Substitutions in an antibody Fv against a lipoyl-binding domain

The target was a lipoyl-binding domain-containing protein from Betaproteobacteria, possibly one domain of it: MHDVTLDPHLWLTLEAGDQARLERWLVSEGDVVHAGELLAQARLVHQTVDIAAPHAGVIESILVAAGERIARGAVLAQIVPL

The starting Fv was: VH: QVQLVQSGAEMKKPGSSVKVSCKASGGTSGSPRSDWVRQAPGQGLEWMGGIIRVVDLTKYAEKFQGRLTITADRATNTAYMELSSLRFEDTAIYYCARNLRRPGTGKLLAYWGQGTLVTVSS VL: DIVMTQSPLSLPVTPGEPASISCRSNQSVLLSPGHNRLNWYLQRPGQSPQVLIYFASRLYPGVPDRFSGSGSGTDFTLKISRVEAEDVGVYYCMQNTEYPYTFGPGTKVDIK

Co-folded model of the target and the binder:
């Protein structure tokens, strides 16, 4: 099981009160993905950040909806390796 | 919109096997999981296992390991469970359930079949 | 296995009154900040379970807003602000944080 998260280093660049939001998903639960495949995009203030698959596998669960705020350390999705 | 229709009631003897089908029809039927939950008479709900249909990845509750088999046929959009070595305590209503595919629901089992009564008696 | 408990197991109600059902787990069902994998189902007499609440507090589309969920980690509550006759049935909490998925024992809500 591999957790998909927003890169922890991006949180270090944010000021107090700044928010990250899930902008869109390009995949759905049940999709097979390759390592590095673009899964989603997040919005950080004025910047869109790509969220890539950390490992190949099947998307078992997507926890954060499009438009939802991304909390620090949140698991966005989970991938089960094949 | 999405309907899960299960096969009919079964009368079985101890030691035999039962296979229950669950066909999805109507609406969007692309949800990847098919899970099975049973309910003994007057009792609560018990998750048995599930399958991620695209890759045939199965998970089983330990108590059913070795006698429960969950399969899926993508061409007919049908999931199956087969329970072998039946015992009197396996008398229950067996439900199939499927998740929403919508991102942000976290594999929520939102669609449920009508249930299939399996009675195990001598 | 994560053991789920519920209180009360039987809850007689009068229509129009509030109702509250507690659910507890022996392990945290908090997957990540803001995402408790705790769901609430209603099973009306003779029917299949239907989902009311997911992620502890999120109302499933089409479910009346008199239903609400709260809690985090190991302690959760389902509330009905004003019980209606159609709310009679057995309420189950359920965790899908880790396998095997487990349900609470159920709370039977009946009209007094």
């Amino acid at each position: 099981m591999h957790d998909v998260t927003l890169d922890p280093h991006l949180w270090l660049t944010l000021e107090a009160g700044d928010q990250a939001r899930l902008e869109r998903w390009l995949v759905s639960e049940g999709d097979v993905v390759h390592a590095g495949e673009l899964l989603a995009q997040a919005r950080l203030v004025h910047q869109t950040v790509d969220i890539a698959a950390p490992h190949a596998g099947v998307i078992e669960s997507i926890l954060v909806a499009a438009g939802e705020r991304i909390a620090r350390g949140a698991v966005l999705a989970q991938i089960v390796p094949l | 919109q999405v309907q899960l229709v299960q096969s009919g009631a079964e009368m079985k003897k101890p030691g035999s096997s039962v296979k229950v089908s669950c066909k999805a029809s109507g609406g969007t039927s692309g949800s990847p999981r098919s899970d099975w939950v049973r309910q003994a008479p007057g009792q609560g709900l018990e998750w048995m296992g599930g399958i991620i249909r695209v890759v045939d990845l199965t998970k089983y509750a330990e108590k059913f390991q070795g006698r429960l088999t969950i399969t899926a046929d993508r061409a007919t959009n049908t999931a199956y469970m087969e329970l072998s070595s039946l015992r009197f305590e396996d008398t229950a209503i067996y439900y199939c359930a499927r998740n929403l595919r919508r991102p942000g629901t976290g594999k929520l089992l939102a669609y449920w079949g009508q249930g299939t009564l399996v009675t195990v008696s001598s | 296995d994560i053991v789920m408990t519920q209180s009360p197991l039987s809850l007689p109600v009068t229509p129009g009154e509030p109702a509250s059902i507690s659910c507890r787990s022996n392990q945290s069902v908090l997957l990540s900040p803001g995402h408790n994998r705790l769901n609430w189902y209603l099973q009306r007499p003779g029917q299949s379970p239907q989902v009311l609440i997911y992620f502890a507090s999120r109302l499933y589309p089409g479910v009346p807003d008199r239903f609400s969920g709260s809690g985090s980690g190991t302690d959760f509550t389902l509330k009905i602000s004003r019980v209606e006759a159609e709310d009679v049935g057995v309420y189950y909490c359920m965790q899908n944080t880790e396998y095997p998925y487990t349900f609470g024992p159920g709370t039977k809500v009946d009209i007094k």

Antibody residues here always carry VH or VL, and all others belong to the target. Numbering is sequential along each chain. Structures and binding outcomes alike were predictions from modeled interfaces, not measurements.

The site centered on the target strand from Val58 to Ile62 and its neighboring loops. CDR-H3 made backbone hydrogen bonds with Ile62, and basic VH side chains formed salt bridges with Asp31 and Glu60. VL covered Leu63, Glu68 and the loop from Ala71 to Val75. Each trial was made from, and compared with, the best design so far, called the parent sequence.

Trial 1 combined VH p.Val55Ile with VH p.Arg101Tyr and was predicted to destabilize the complex severely. VH Val55 had rested against Leu82, while VH Arg101 had touched Ser28 and paired with Asp31. The variant could not be placed reliably on the target. Tyrosine cannot form that salt bridge, and isoleucine needs more room than valine, so either substitution could have contributed.

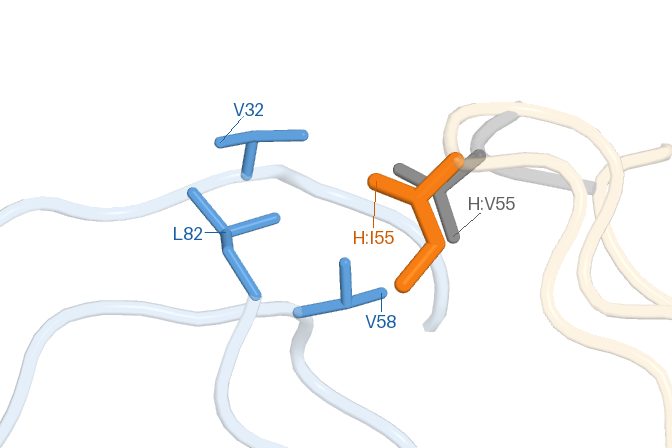
VH p.Val55Ile near Val32, Val58 and Leu82, with the old side chain gray, the new one orange and target residues blue. Here and below, any dashes link polar atoms that lie close in one sampled model; the discussion ignores those that don't recur across predictions.

In trial 2, VL p.Ser32Asp was predicted to be very harmful. This CDR-L1 serine had nestled against Ala74 and Val75 and hydrogen-bonded to the Val75 backbone. No dependable binding mode emerged with aspartate. A carboxylate was probably costly to bury beside these nonpolar residues, and it could not donate a hydrogen bond as a hydroxyl can.

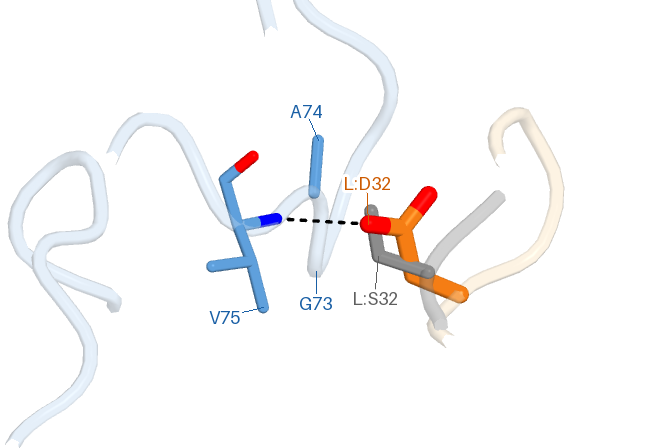
VL p.Ser32Asp beside target Gly73, Ala74 and Val75.

Trial 3, VL p.Arg58Ile, was predicted to destabilize the complex. The CDR-L2 arginine had formed a salt bridge with Glu68, whereas isoleucine made no consistent contact. A shorter, uncharged side chain presumably had little to offer this acidic part of the site.

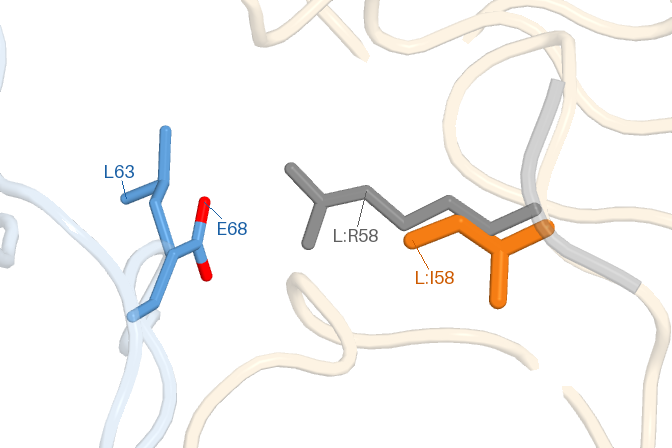
VL p.Arg58Ile with target Leu63 and Glu68.

VL p.Pro33Val, in trial 4, was predicted to be harmful. Valine kept the proline's contact with Ala71, but nearby VL His35 lost its hydrogen bond to Glu68. Proline's ring may have helped hold CDR-L1 in shape, although the contacts alone did not establish a cause.

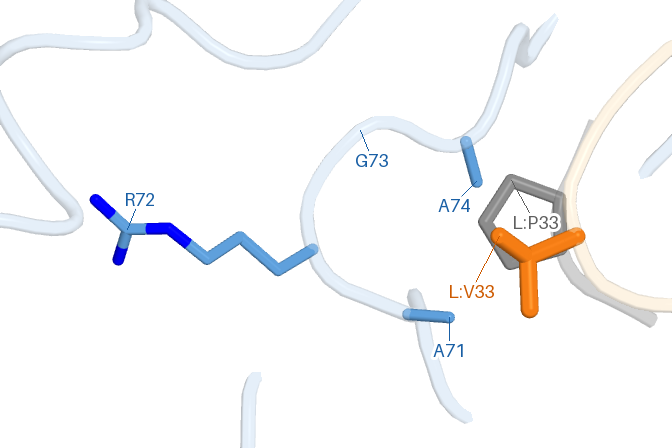
VL p.Pro33Val beside target Ala71, Arg72, Gly73 and Ala74.

Trial 5 introduced VH p.Thr105Ile, which was predicted to be harmless but no improvement, and was not kept. The threonine had shared a backbone hydrogen bond with Ile62, which the isoleucine only grazed. VL Leu31 gained contact with Val75, while VH Pro103 left Trp25 and the hydrogen bonds from VH Lys107 to Glu29 and VL His35 to Glu68 disappeared. That these losses were tolerated suggested the last bond was not the whole explanation for trial 4.

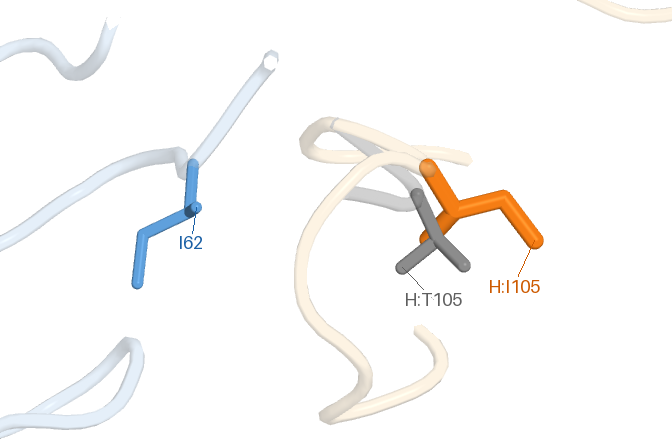
VH p.Thr105Ile next to target Ile62.

With VH p.Pro103Met in trial 6, predicted stability was essentially unchanged, and the parent sequence stayed. Methionine preserved this CDR-H3 position's packing against Trp25 and Ile62 and also reached Ser28. Again VL Leu31 gained Val75 and VL His35 lost its bond to Glu68. A flexible nonpolar side chain apparently served this patch about as well as proline.

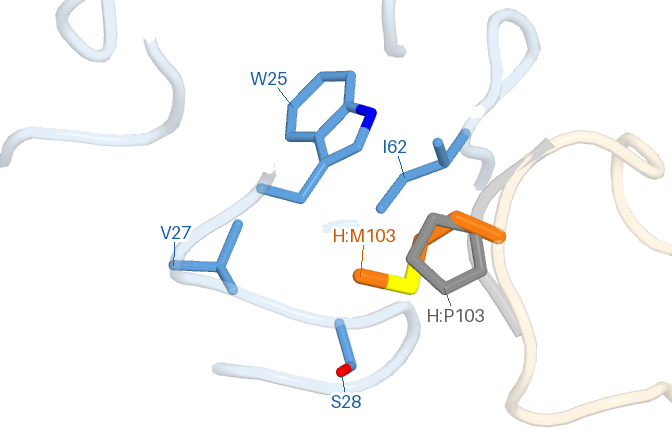
VH p.Pro103Met among target Trp25, Val27, Ser28 and Ile62.

Trial 7 paired VL p.Ser32Thr with VL p.Pro33Arg and was predicted to destabilize the complex greatly. The original residues had fitted against Ala71, Ala74 and Val75, but the variant had no convincing placement. Extra bulk or an altered loop shape may have spoiled that fit, and the effects of the two substitutions could not be separated.

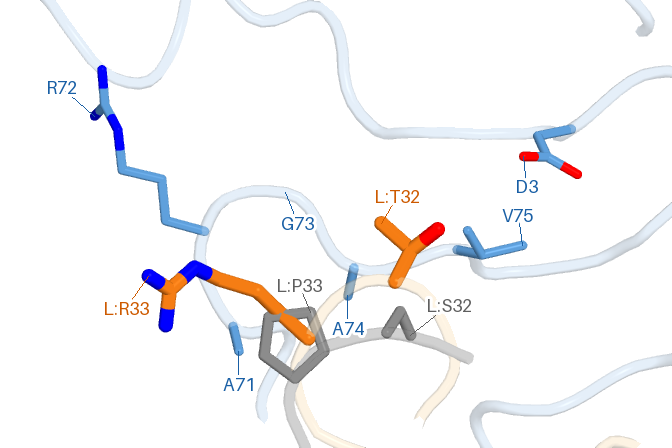
VL p.Ser32Thr and VL p.Pro33Arg, laid onto the earlier design's pose, with target Asp3 and Ala71 through Val75.

Trial 8 made VH p.Lys107Glu, which was predicted to be severely harmful. The CDR-H3 lysine had formed a salt bridge with Glu60, lain against Ser61 and bonded to Glu29 through its backbone. The variant's position was too uncertain to assign contacts, but repulsion between the new carboxylate and the two target glutamates was a likely cause.

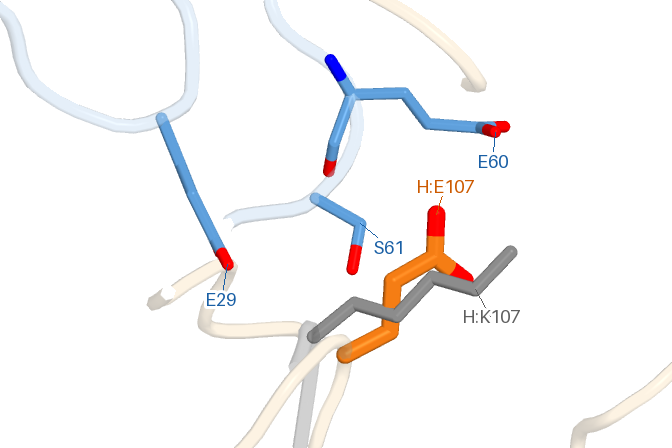
VH p.Lys107Glu, laid onto the earlier design's pose, with target Glu29, Glu60 and Ser61.

In trial 9, VH p.Arg33His was predicted to destabilize the complex. The CDR-H1 arginine had supplied another salt bridge to Glu60, and histidine found no lasting partner. VH Arg53 picked up Val32, but VH Pro32 lost Glu29 and Gly30, and VH Val55 lost Leu82. Being shorter and mostly neutral, histidine probably could not anchor the loop in the same way.

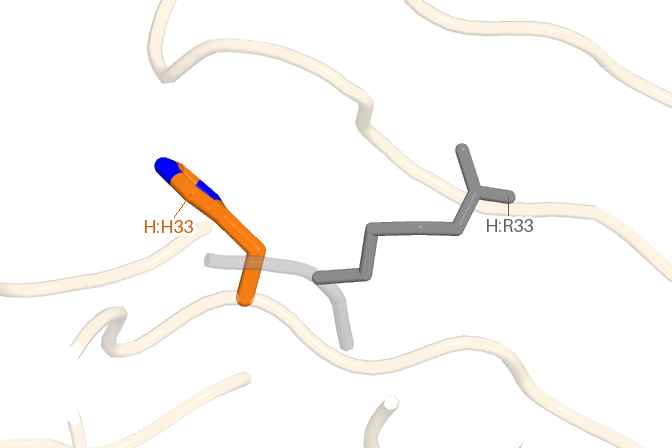
VH p.Arg33His, with the old binder laid onto the new pose and no target residue close enough to draw.

VL p.Leu31Ile, in trial 10, was predicted to be neutral and was not carried forward. Leucine had touched Leu63 and Gln78, while isoleucine retained only Leu63. VL Ser32 also lost Ala74, and VL His35 its bond to Glu68. Keeping a nonpolar side chain against Leu63 may have been enough, whatever its branching.

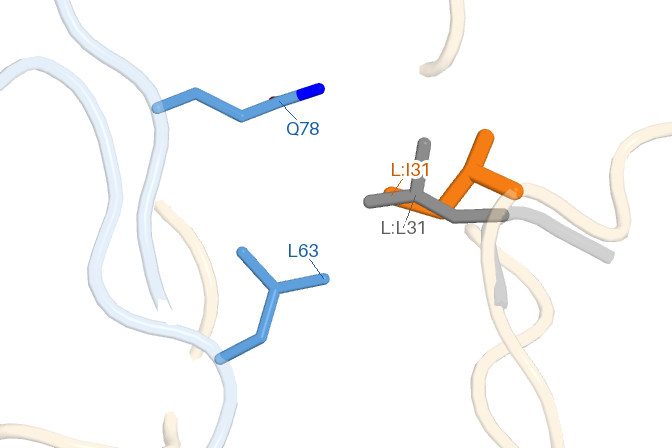
VL p.Leu31Ile with target Leu63 and Gln78.

Trial 11, VH p.Pro103Phe, was predicted to be harmful. The ring kept Trp25 and Ile62 and added Val27 and Ser28, but the hydrogen bonds from VH Lys107 to Glu29 and VL His35 to Glu68 were lost. Both had also vanished without penalty in trial 5, so they did not readily explain this result. Since methionine was tolerated here, the rigid aromatic bulk may have been the difficulty.

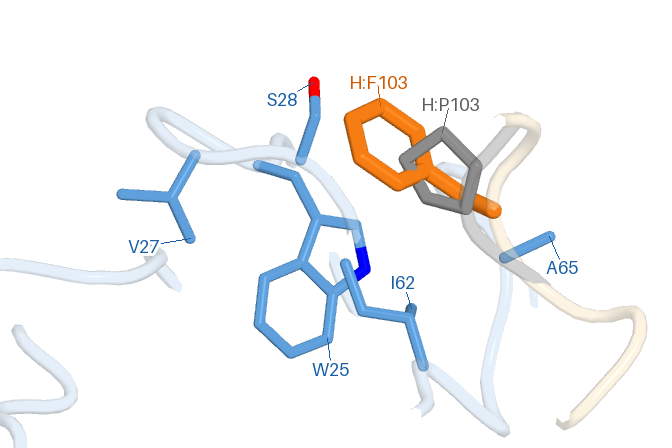
VH p.Pro103Phe among target Trp25, Val27, Ser28, Ile62 and Ala65.

Trial 12 combined VH p.Pro32Tyr with VH p.Thr105Val and was predicted to stabilize the complex, so both entered the parent sequence. The CDR-H1 tyrosine kept proline's contacts with Glu29 and Gly30, and it also packed against Glu60 and hydrogen-bonded to that residue's backbone. The valine only brushed Ile62, losing threonine's backbone bond. Around them, VH Arg101 shifted from Ser28 to Glu29, VH Pro103 exchanged Trp25 for Ala65, VL Leu31 gained Val75, and VH Asn99 lost its bond to Glu29. The tyrosine's added packing and hydrogen bond offered a plausible explanation, but neither substitution was tested alone.

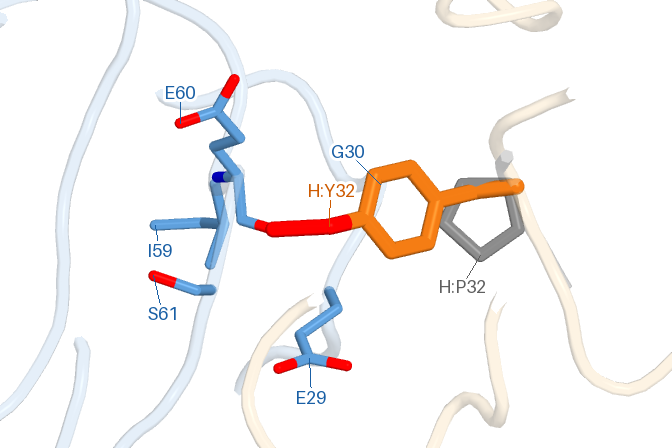
VH p.Pro32Tyr with target Glu29, Gly30, Ile59, Glu60 and Ser61.

In trial 13, VL p.Arg37Met was predicted to be helpful and joined the parent sequence. The CDR-L1 arginine had hydrogen-bonded to Ser61 and Gln78, whereas methionine lay against Leu63. VL Arg58 regained its salt bridge with Glu68, and VL Leu31 lost Val75. Enclosing Leu63 with another nonpolar side chain may have been worth more than polar bonds that required holding a charge in the interface.

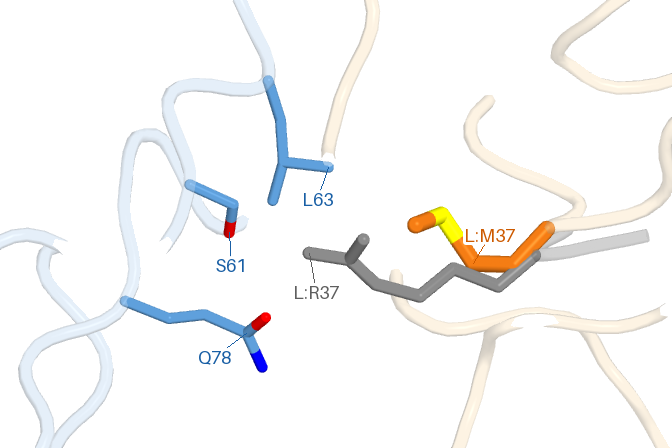
VL p.Arg37Met with target Ser61, Leu63 and Gln78.

VH p.Tyr32Arg, in trial 14, was predicted to destabilize the complex. Arginine kept Gly30 and formed a salt bridge with Asp31, but gave up the packing against Glu29 and Glu60 and the bond to the Glu60 backbone. VH Asn99 recovered its bond to Glu29, while VH Arg101 stopped packing there. The new charge pair apparently did not make up for the tyrosine's fit, even on this acidic surface.

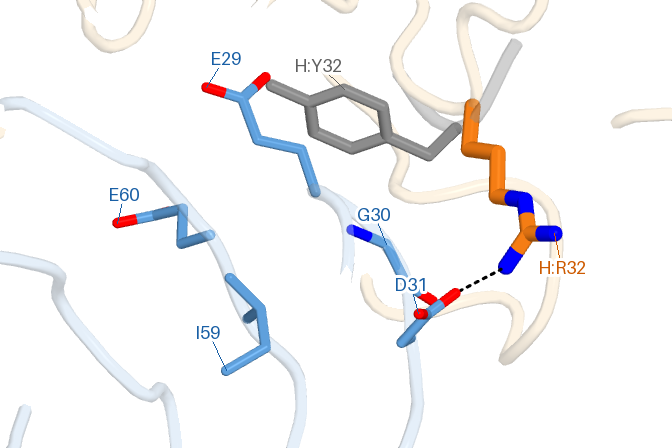
VH p.Tyr32Arg with target Glu29, Gly30, Asp31, Ile59 and Glu60.

Trial 15 made VL p.Phe55Leu, which was predicted to leave stability about the same and was not kept. The CDR-L2 phenylalanine had touched Leu63, while leucine made no persistent contact. VL Pro33 moved from Gly73 to Ala71, VL Ser32 lost Ala74, and VL Arg58 lost its salt bridge. Both the ring and that bridge seemed dispensable in this background, so the lost bridge may not fully explain trial 3.

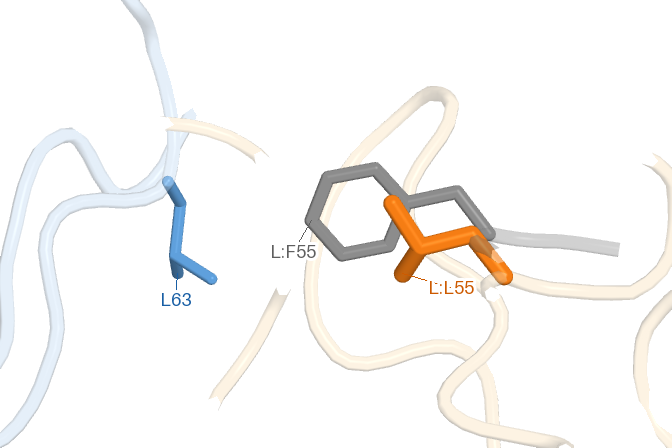
VL p.Phe55Leu near target Leu63.

The best design came from trial 13 and carried VH p.Pro32Tyr, VH p.Thr105Val and VL p.Arg37Met. Its interface was modeled with confidence, and its complex was predicted to be far more stable than the starting one.

Its sequence was: VH: QVQLVQSGAEMKKPGSSVKVSCKASGGTSGSYRSDWVRQAPGQGLEWMGGIIRVVDLTKYAEKFQGRLTITADRATNTAYMELSSLRFEDTAIYYCARNLRRPGVGKLLAYWGQGTLVTVSS VL: DIVMTQSPLSLPVTPGEPASISCRSNQSVLLSPGHNMLNWYLQRPGQSPQVLIYFASRLYPGVPDRFSGSGSGTDFTLKISRVEAEDVGVYYCMQNTEYPYTFGPGTKVDIK

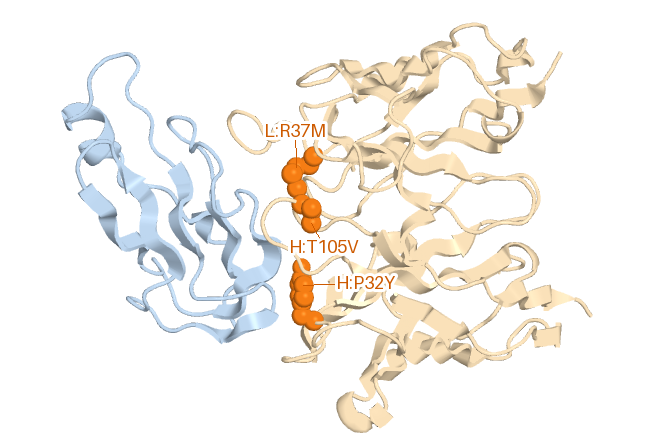
The whole final complex, with the target pale blue, the binder pale orange and side chains that differ from the start as orange spheres.

On the acidic side of this target, the predictions favored long, positive side chains at VH 33 and VH 107 to pair with Glu60, and tyrosine at VH 32 to cover Glu29, Gly30 and Glu60. The best design also kept VH Arg101 against Asp31 and a backbone bond from VH Gly104 to Ile62, though neither was tested alone. Around Leu63, the predictions favored nonpolar packing, with methionine at VL 37 and either leucine or isoleucine at VL 31. They also favored the compact VL Ser32 and VL Pro33 against the Ala71 to Val75 loop, arginine over isoleucine at VL 58, and proline or methionine at VH 103.

The changes to avoid, by these predictions, were negative charge at VH 107 or VL 32, histidine at VH 33, enlarging VL 32 and VL 33 together, and phenylalanine at VH 103. Extra contacts or a new salt bridge did not by themselves make a more stable predicted complex.